The target is a C-type lectin domain-containing protein from Mastacembelus armatus, possibly just one domain of it.

Target sequence: RRSAAELSTIKANLTERLQDKKSCPAGWTMFRCSCYLLSTQAGSWDKGRQDCRDREAELVTIDSYEEQVFVSALNKKDTWLGLNDIETEGTWKWADGTALTVKYWIMNQPDNGNGDPQYGEEDCGHLYHATKADGNWNDLRCNSILQWICEKMA

Starting minibinder: MKNKLTKEQNELLDLYFYIMVYLIEEQKMTLYEFYIWIKEQLAEEGKGSDSNIRFMMLAYYELSEILQ

This is the structural model for those sequences.
């Protein structure tokens, strides 16, 4: 239905957009307006957060479907996100303190007897390495040992 | 400042551009469905590196924005 001339123009536009993207530091991967780094180490959620802050970044936040899909494709192992309920048990937010605007939990997660059958247990959120990007967040004790993903503005 | 595309990135765009237009407009393939599809295609071509997969995901996303 589109003419060859229209397609040529669209392809040129696409190429220009891909060339106009800001660069990220070596080892970081760009998507949209952010740079992402998968850690080479594993550790607790707090270790991951500190590592990201040492790099002038933060544990990754997810605010859109496209970001969720992209971040889910970065590795094949379970990986800490910025998700946590540390400040207020049962109330999930990002490491930067903001509330969730999207949710991609695995079915029945986090376990919502309002998160309450184990009062006092701090949980953090991670990507489960399953291939379903529409529902792969899981909760785990924050002292568990996983890799992490850092994010900063490009 | 612009980042030049590599030779391989340009070859992948040439190979997949028209297919991506079709997948977006006719099949309404989501970014996740495209990710699964392109991973298989690139593996068959011996070009299934994580870098190539991520580049093609970015290209599909940007093309979807253009065609919107």
């Amino acid at each position: 239905r589109r003419s060859a001339a229209e397609l040529s123009t669209i392809k040129a536009n696409l190429t220009e957009r891909l060339q106009d993207k800001k660069s990220c530091p070596a080892g970081w991967t760009m998507f949209r307006c952010s740079c992402y780094l998968l850690s080479t180490q594993a550790g607790s959620w707090d270790k991951g957060r500190q590592d990201c802050r040492d790099r002038e970044a933060e544990l990754v936040t997810i605010d859109s479907y496209e970001e969720q899909v992209f971040v889910s494709a970065l590795n094949k192992k379970d990986t800490w996100l910025g998700l946590n309920d540390i400040e207020t048990e049962g109330t999930w937010k990002w490491a930067d303190g903001t509330a969730l605007t999207v949710k991609y939990w695995i079915m029945n997660q986090p376990d919502n007897g309002n998160g309450d059958p184990q009062y006092g247990e701090e949980d953090c959120g991670h990507l489960y390495h399953a291939t379903k990007a529409d529902g792969n967040w899981n909760d785990l004790r924050c002292n568990s040992i996983l890799q992490w993903i850092c994010e900063k503005m490009a | 400042m612009k980042n030049k595309l590599t030779k391989e990135q340009n070859e992948l765009l040439d190979l997949y551009f028209y297919i991506m237009v079709y997948l977006i407009e006719e099949q309404k393939m989501t970014l996740y469905e495209f990710y699964i599809w392109i991973k298989e295609q690139l593996a068959e071509e011996g070009k299934g590196s994580d870098s190539n997969i991520r580049f093609m995901m970015l290209a599909y996303y940007e093309l979807s924005e253009i065609l919107q």

All structures and binding effects here are computed predictions, not measurements.

## Variant 1: Tyr61Asp

Tyr61, on the binder's third helix, lies against target Phe31, Arg32 and Glu66 and hydrogen-bonds to Arg32. The predicted direction for binding is upward, and this variant becomes the parent. Asp61 keeps Phe31, leaves Glu66 and forms a salt bridge with Arg32, a charge pairing that probably explains the gain. Binder Met57 also reaches target Phe70, while binder Leu5 loses target Leu18.

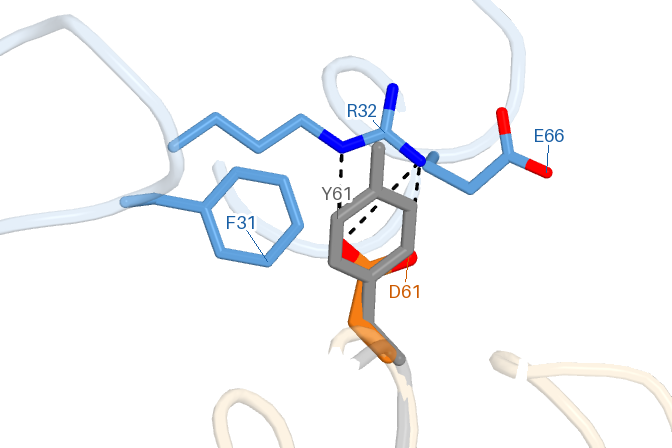
Tyr61Asp beside target Phe31, Arg32 and Glu66, with the old side chain gray, the new one orange and target residues blue. Throughout, dashed lines are the polar contacts of just the one model drawn; some don't hold up in repeat predictions, and the text doesn't count them.

## Variant 2: Tyr35Ala

Tyr35, on the binder's second helix, rests against target Ala73. In the model, the swap makes the binder far less sticky. Ala35 has no lasting target contact, suggesting that a methyl group is too short to cover this surface.

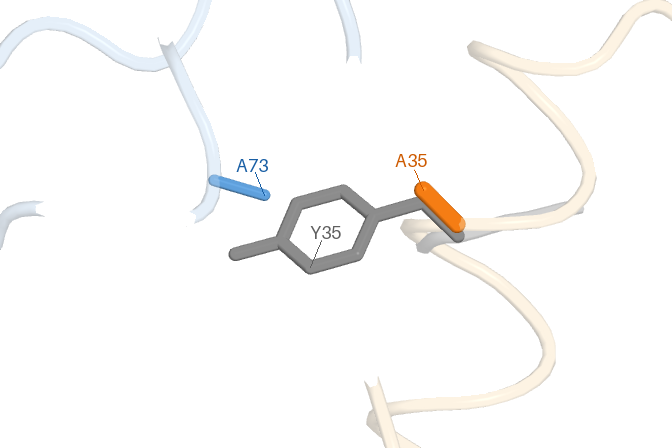
Tyr35Ala with target Ala73.

## Variant 3: Asp61Leu

The parent's Asp61 touches target Phe31 and pairs with Arg32. Against the parent, this variant loses heavily on predicted affinity. Leu61 contacts Phe31, Arg32 and Glu66, but likely pays for placing a nonpolar group beside charged ones. Binder Glu65 takes up a salt bridge with Arg32, apparently without making up the loss.

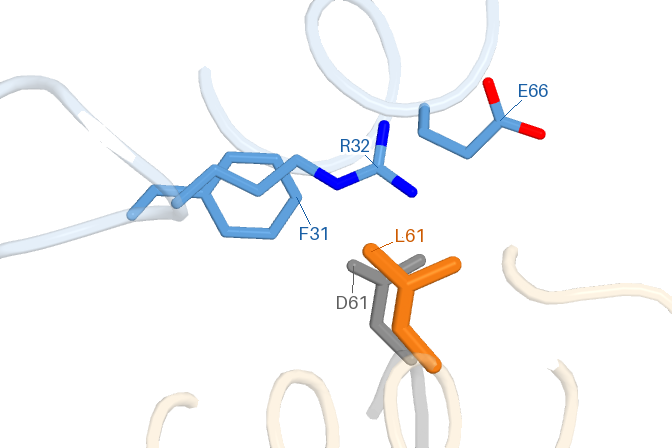
Asp61Leu with target Phe31, Arg32 and Glu66.

## Variant 4: Asp61Phe

An aromatic ring replaces the carboxylate that pairs with target Arg32. Computed binding moves sharply downward. Phe61 meets the same target residues as the original tyrosine but has no hydroxyl to offer Arg32, and binder Met57 loses target Phe70. A polar partner for the arginine seems to matter more than bulk.

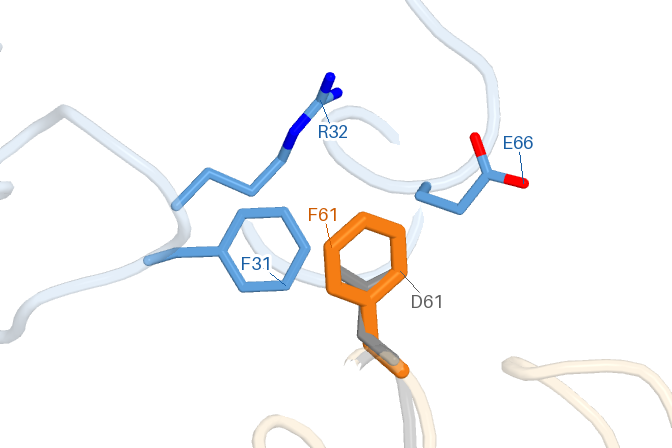
Asp61Phe with target Phe31, Arg32 and Glu66.

## Variant 5: Asp14Glu

Asp14, on the binder's first helix, forms a salt bridge with target Lys11. The swap leaves the modelled binder about as sticky as before, and the parent stays. Glu14 keeps the bridge, so the flexible lysine apparently accommodates either acid.

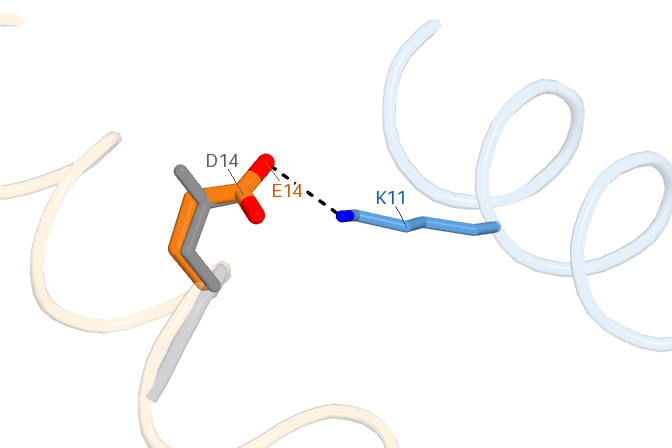
Asp14Glu with target Lys11.

## Variant 6: Leu13Lys

Leu13, on the binder's first helix, sits against target Leu18. The variant falls far behind the parent on predicted affinity. Its placement on the target is uncertain, so new contacts cannot be read. A charge may be costly in this hydrophobic spot.

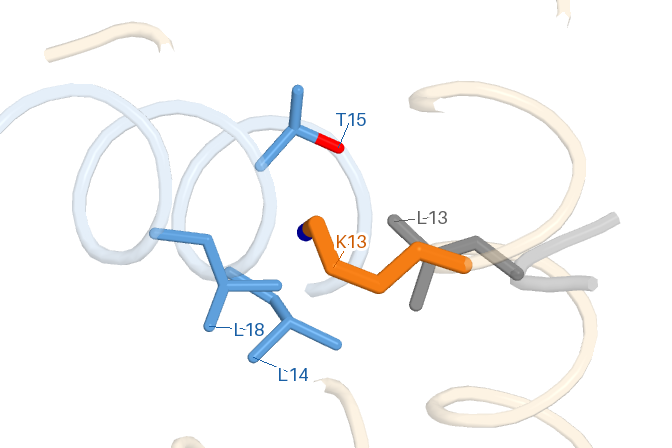
Leu13Lys, overlaid on the parent's pose, with target Leu14, Thr15 and Leu18.

## Variant 7: Asp61Tyr/Ile66Leu

Binder Asp61 pairs with target Arg32, and Ile66, further along the third helix, touches target Asn13, Leu14 and Arg17. The expected direction for binding is downward. Leu66 keeps those neighbors, while Tyr61 trades the salt bridge for a hydrogen bond. Undoing the first swap could account for the decline, though the leucine's share is unknown.

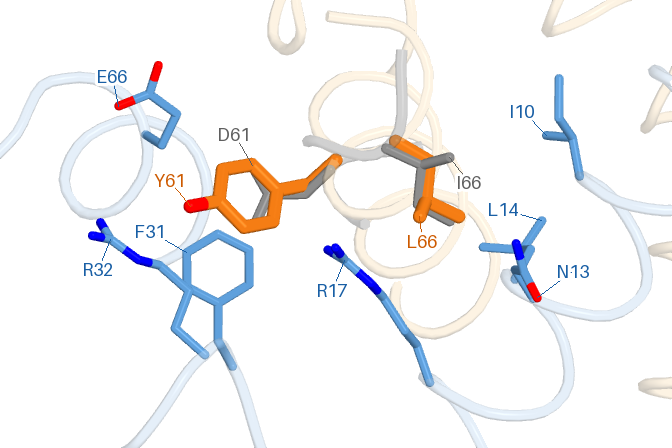
Asp61Tyr/Ile66Leu with target Ile10, Asn13, Leu14, Arg17, Phe31, Arg32 and Glu66.

## Variant 8: Phe55Leu

Phe55, on the binder's third helix, leans on target Leu18. The swap renders the binder less sticky in the prediction. The binder docks differently, with Leu55 against target Ile10, so the larger ring may help hold the parent's arrangement.

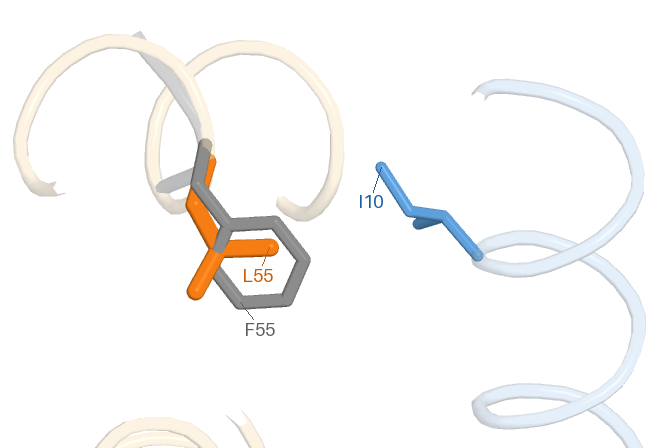
Phe55Leu with target Ile10, the parent overlaid on the variant's pose.

## Variant 9: Asn3Pro

Asn3, in the binder's N-terminal loop, makes a backbone-to-backbone hydrogen bond with target Gln19 and also bonds to the backbone of Lys21. The variant roughly ties on predicted affinity and is not kept. Pro3, which cannot donate hydrogen bonds, only grazes both residues, while binder Leu5 regains target Leu18. Either the bonds contribute little or that contact offsets them.

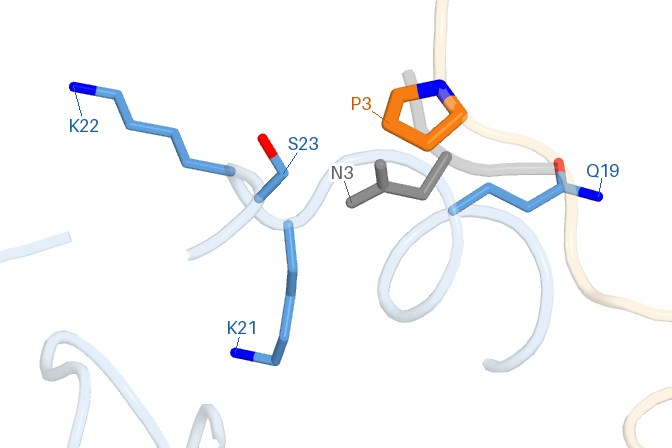
Asn3Pro with target Gln19, Lys21, Lys22 and Ser23.

## Variant 10: Val21Ile

Val21, on the binder's first helix, meets target Leu7. Computed binding goes down. Although larger, Ile21 only brushes target Arg2 and Leu7, and binder Glu25 no longer nestles against Arg2. The extra methyl group may disturb a close fit.

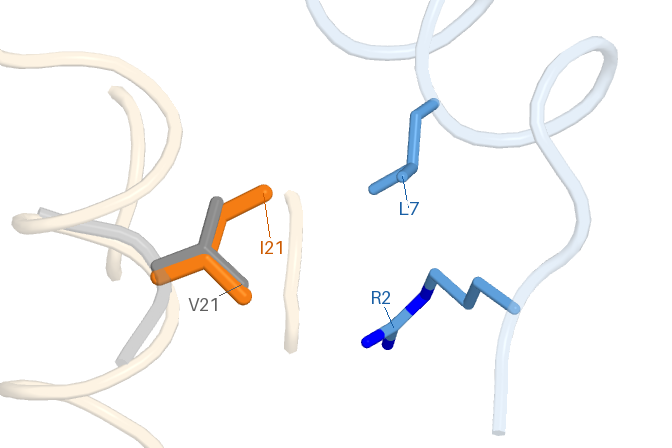
Val21Ile with target Arg2 and Leu7.

## Variant 11: Gln41Met

Gln41, on the binder's second helix, has no consistent contact with the target. The modelled binder comes out about equally sticky, and the parent stays. Met41 also stays clear of the target, which likely explains the indifference.

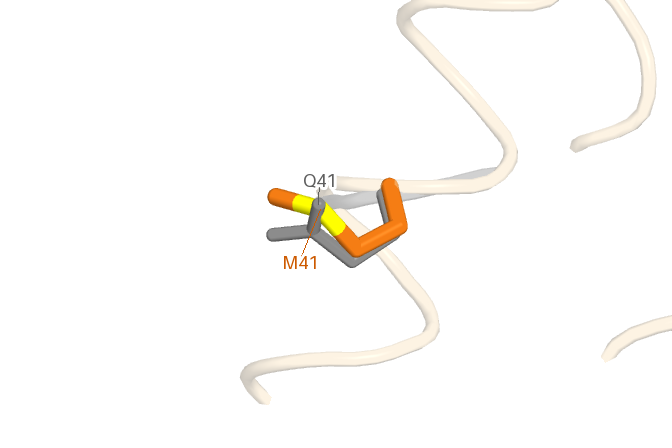
Gln41Met, with no target residue near enough to draw.

## Variant 12: Glu62Lys

Glu62, on the binder's third helix, forms salt bridges with target Arg17 and Lys21. Against the parent, the variant loses by a wide margin on expected affinity. Lys62 lies along Arg17 and Leu18 with both bridges gone, and binder Asn3 loses its bond to the Lys21 backbone. The reversed charge probably turns attraction into repulsion.

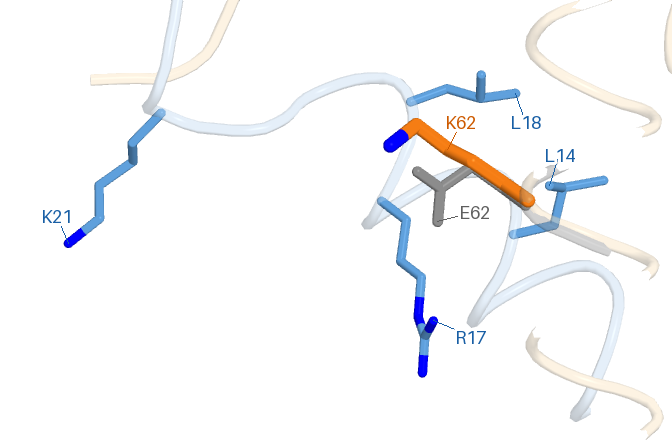
Glu62Lys with target Leu14, Arg17, Leu18 and Lys21.

## Variant 13: Asp61Pro

Proline replaces the binder aspartate that contacts target Phe31 and Arg32. Predicted binding drops steeply. The model finds no reliable docking arrangement. Besides removing the charge, proline lacks a backbone NH and may distort the third helix.

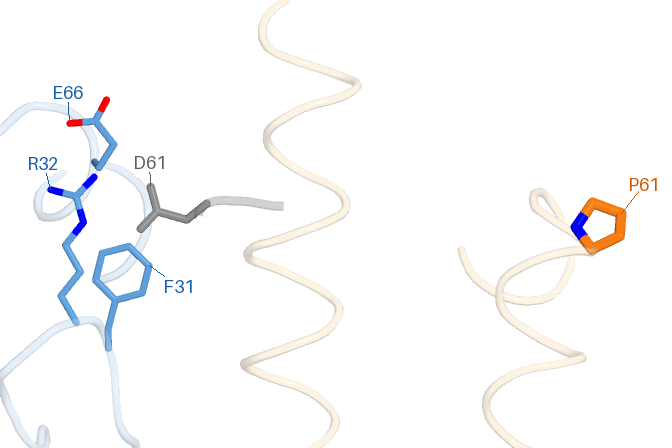
Asp61Pro, overlaid on the parent's pose, with target Phe31, Arg32 and Glu66.

## Variant 14: Thr30Asn/Glu45Asp

Thr30, in the loop before the binder's second helix, touches and hydrogen-bonds to target Tyr65. Glu45, on that helix, has no steady partner on the target. Together the swaps make the binder stickier in the model, and this variant becomes the parent. Asn30 only skims Tyr65, and Asp45 remains out of contact. The contacts do not explain the gain, and neither swap can be credited alone.

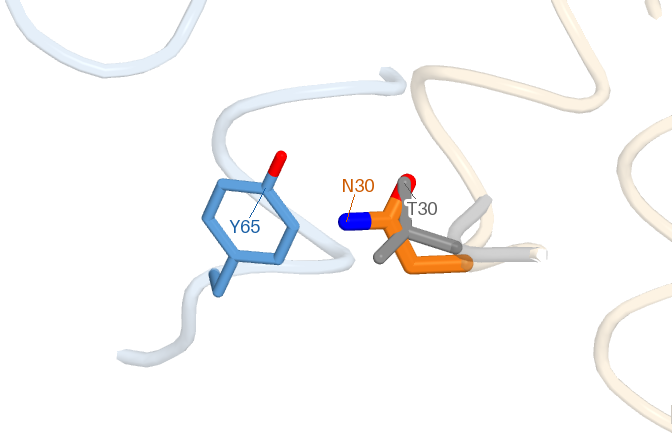
Thr30Asn with target Tyr65.

## Variant 15: Phe17Arg/Ile66Trp

Phe17, on the binder's first helix, sits among target Leu7, Ile10, Lys11 and Leu14, while binder Ile66 meets target Asn13, Leu14 and Arg17. The variant trails the parent badly on computed affinity. No dependable pose emerges. A charge in a largely nonpolar patch, crowding by tryptophan, or both could be responsible.

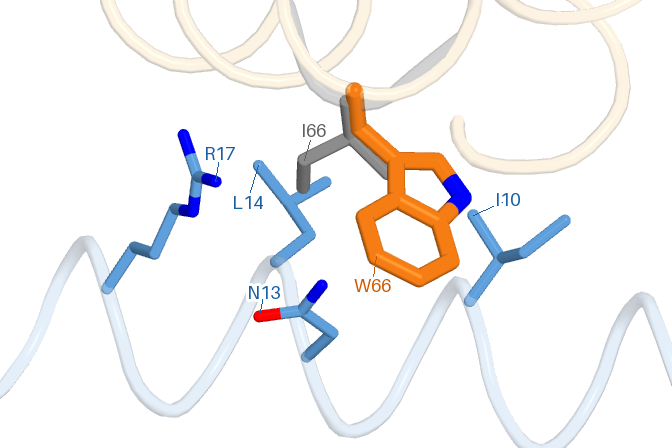
Ile66Trp, overlaid on the parent's pose, with target Ile10, Asn13, Leu14 and Arg17.

## Variant 16: Ala59Phe

Ala59, on the binder's third helix, makes only glancing contact with target Leu14 and Leu18. The predicted direction for binding is strongly downward. The model cannot place this binder with confidence. The space beside the alanine is probably too tight for a ring.

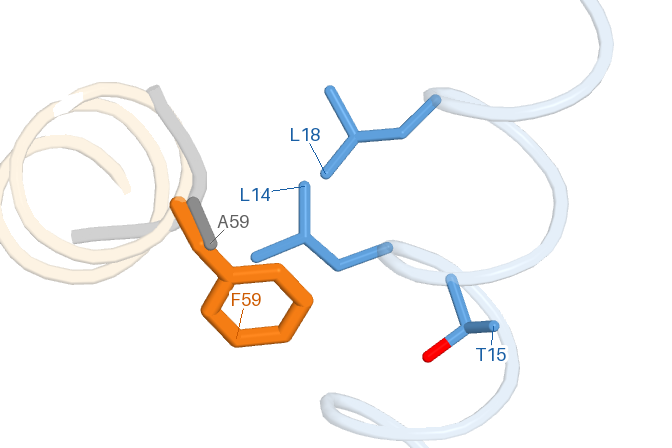
Ala59Phe with target Leu14, Thr15 and Leu18.

## Variant 17: Tyr32Asn/Glu65Asn

Tyr32, on the binder's second helix, covers target Val69 and Ala133, and Glu65, on the third, forms a salt bridge with target Arg17. The pair renders the modelled binder less sticky. Asn32 retains only Val69, and Asn65 just grazes Arg17 and Arg32, although binder Asn30 gains a hydrogen bond to target Tyr65. Lost surface, lost charge or both may be the cause.

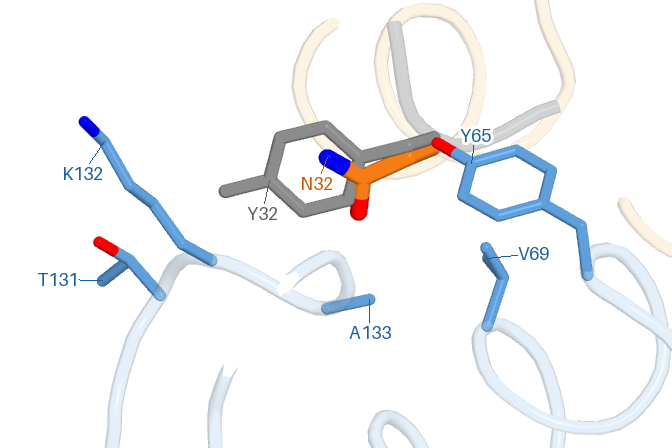
Tyr32Asn with target Tyr65, Val69, Thr131, Lys132 and Ala133.

## Variant 18: Arg54Phe

Arg54, on the binder's third helix, lies across target Thr29, Phe70 and Leu74 and hydrogen-bonds to the Leu74 backbone. The variant wins on predicted affinity and becomes the parent. Phe54 gives up that bond, keeps those neighbors and adds Ala73. This mostly hydrophobic patch likely suits a ring better than a charged group.

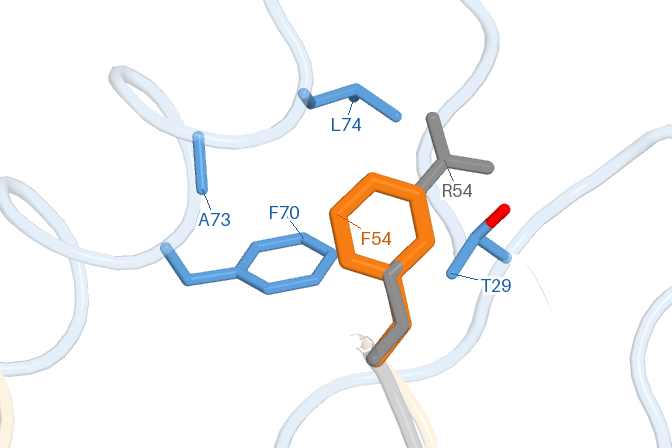
Arg54Phe with target Thr29, Phe70, Ala73 and Leu74.

## Variant 19: Tyr18Asp

Tyr18, on the binder's first helix, touches target Leu7. Computed binding shows no clear movement, and the parent stays. Asp18 hardly reaches Leu7, suggesting that the ring adds little where binder Phe17 and Val21 already meet that leucine.

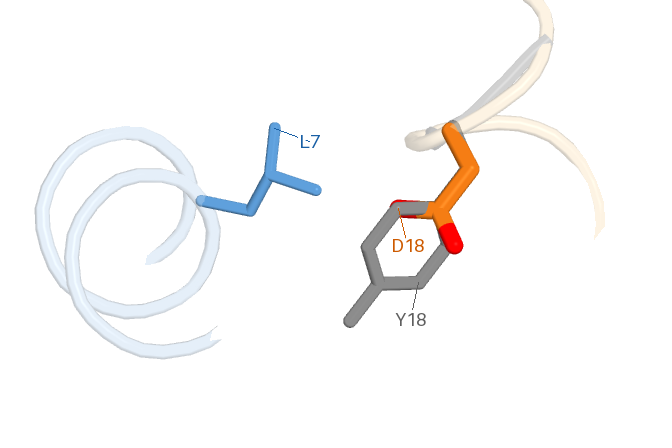
Tyr18Asp with target Leu7.

## The resulting design

The best design is variant 18, carrying Thr30Asn/Glu45Asp/Arg54Phe/Tyr61Asp. It is predicted to bind far better than the starting minibinder, and its interface is modelled with confidence.

Final sequence: MKNKLTKEQNELLDLYFYIMVYLIEEQKMNLYEFYIWIKEQLAEDGKGSDSNIFFMMLAYDELSEILQ

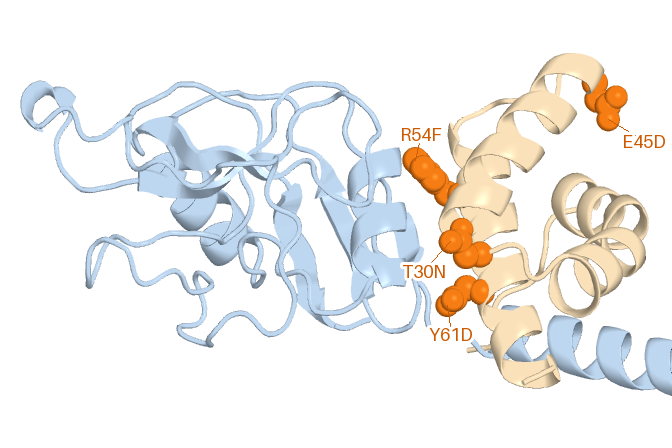
The final complex, with the target pale blue, the binder pale orange and side chains that differ from the start as orange spheres.

## What the target wants

The predictions favor hydrophobic cover for two target surfaces. The helical face bearing Leu7, Ile10, Leu14 and Leu18 is met by binder Leu13, Phe17, Val21, Phe55 and Ile66. Leucine at 13, valine at 21, phenylalanine at 55 and a small alanine at 59 each fare better than the alternative tried. The second surface, around target Val69, Phe70, Ala73 and Leu74, favors aromatic side chains at binder positions 35 and 54, with Tyr32 and Met57 alongside.

The predictions also favor acids opposite the target's basic residues: binder Asp61 for Arg32, Glu62 for Arg17 and Lys21, and either aspartate or glutamate at 14 for Lys11. Binder positions 3, 18 and 41 tolerate the swaps tried. Asn30 and Asp45 are supported only as a pair, and the case for keeping Phe17, Tyr32, Glu65 and Ile66 rests on double swaps.

The models argue against a nonpolar residue or proline at binder position 61, a positive charge at 13 or 62, added bulk at 21 or 59, and trimming the rings at 35 or 55.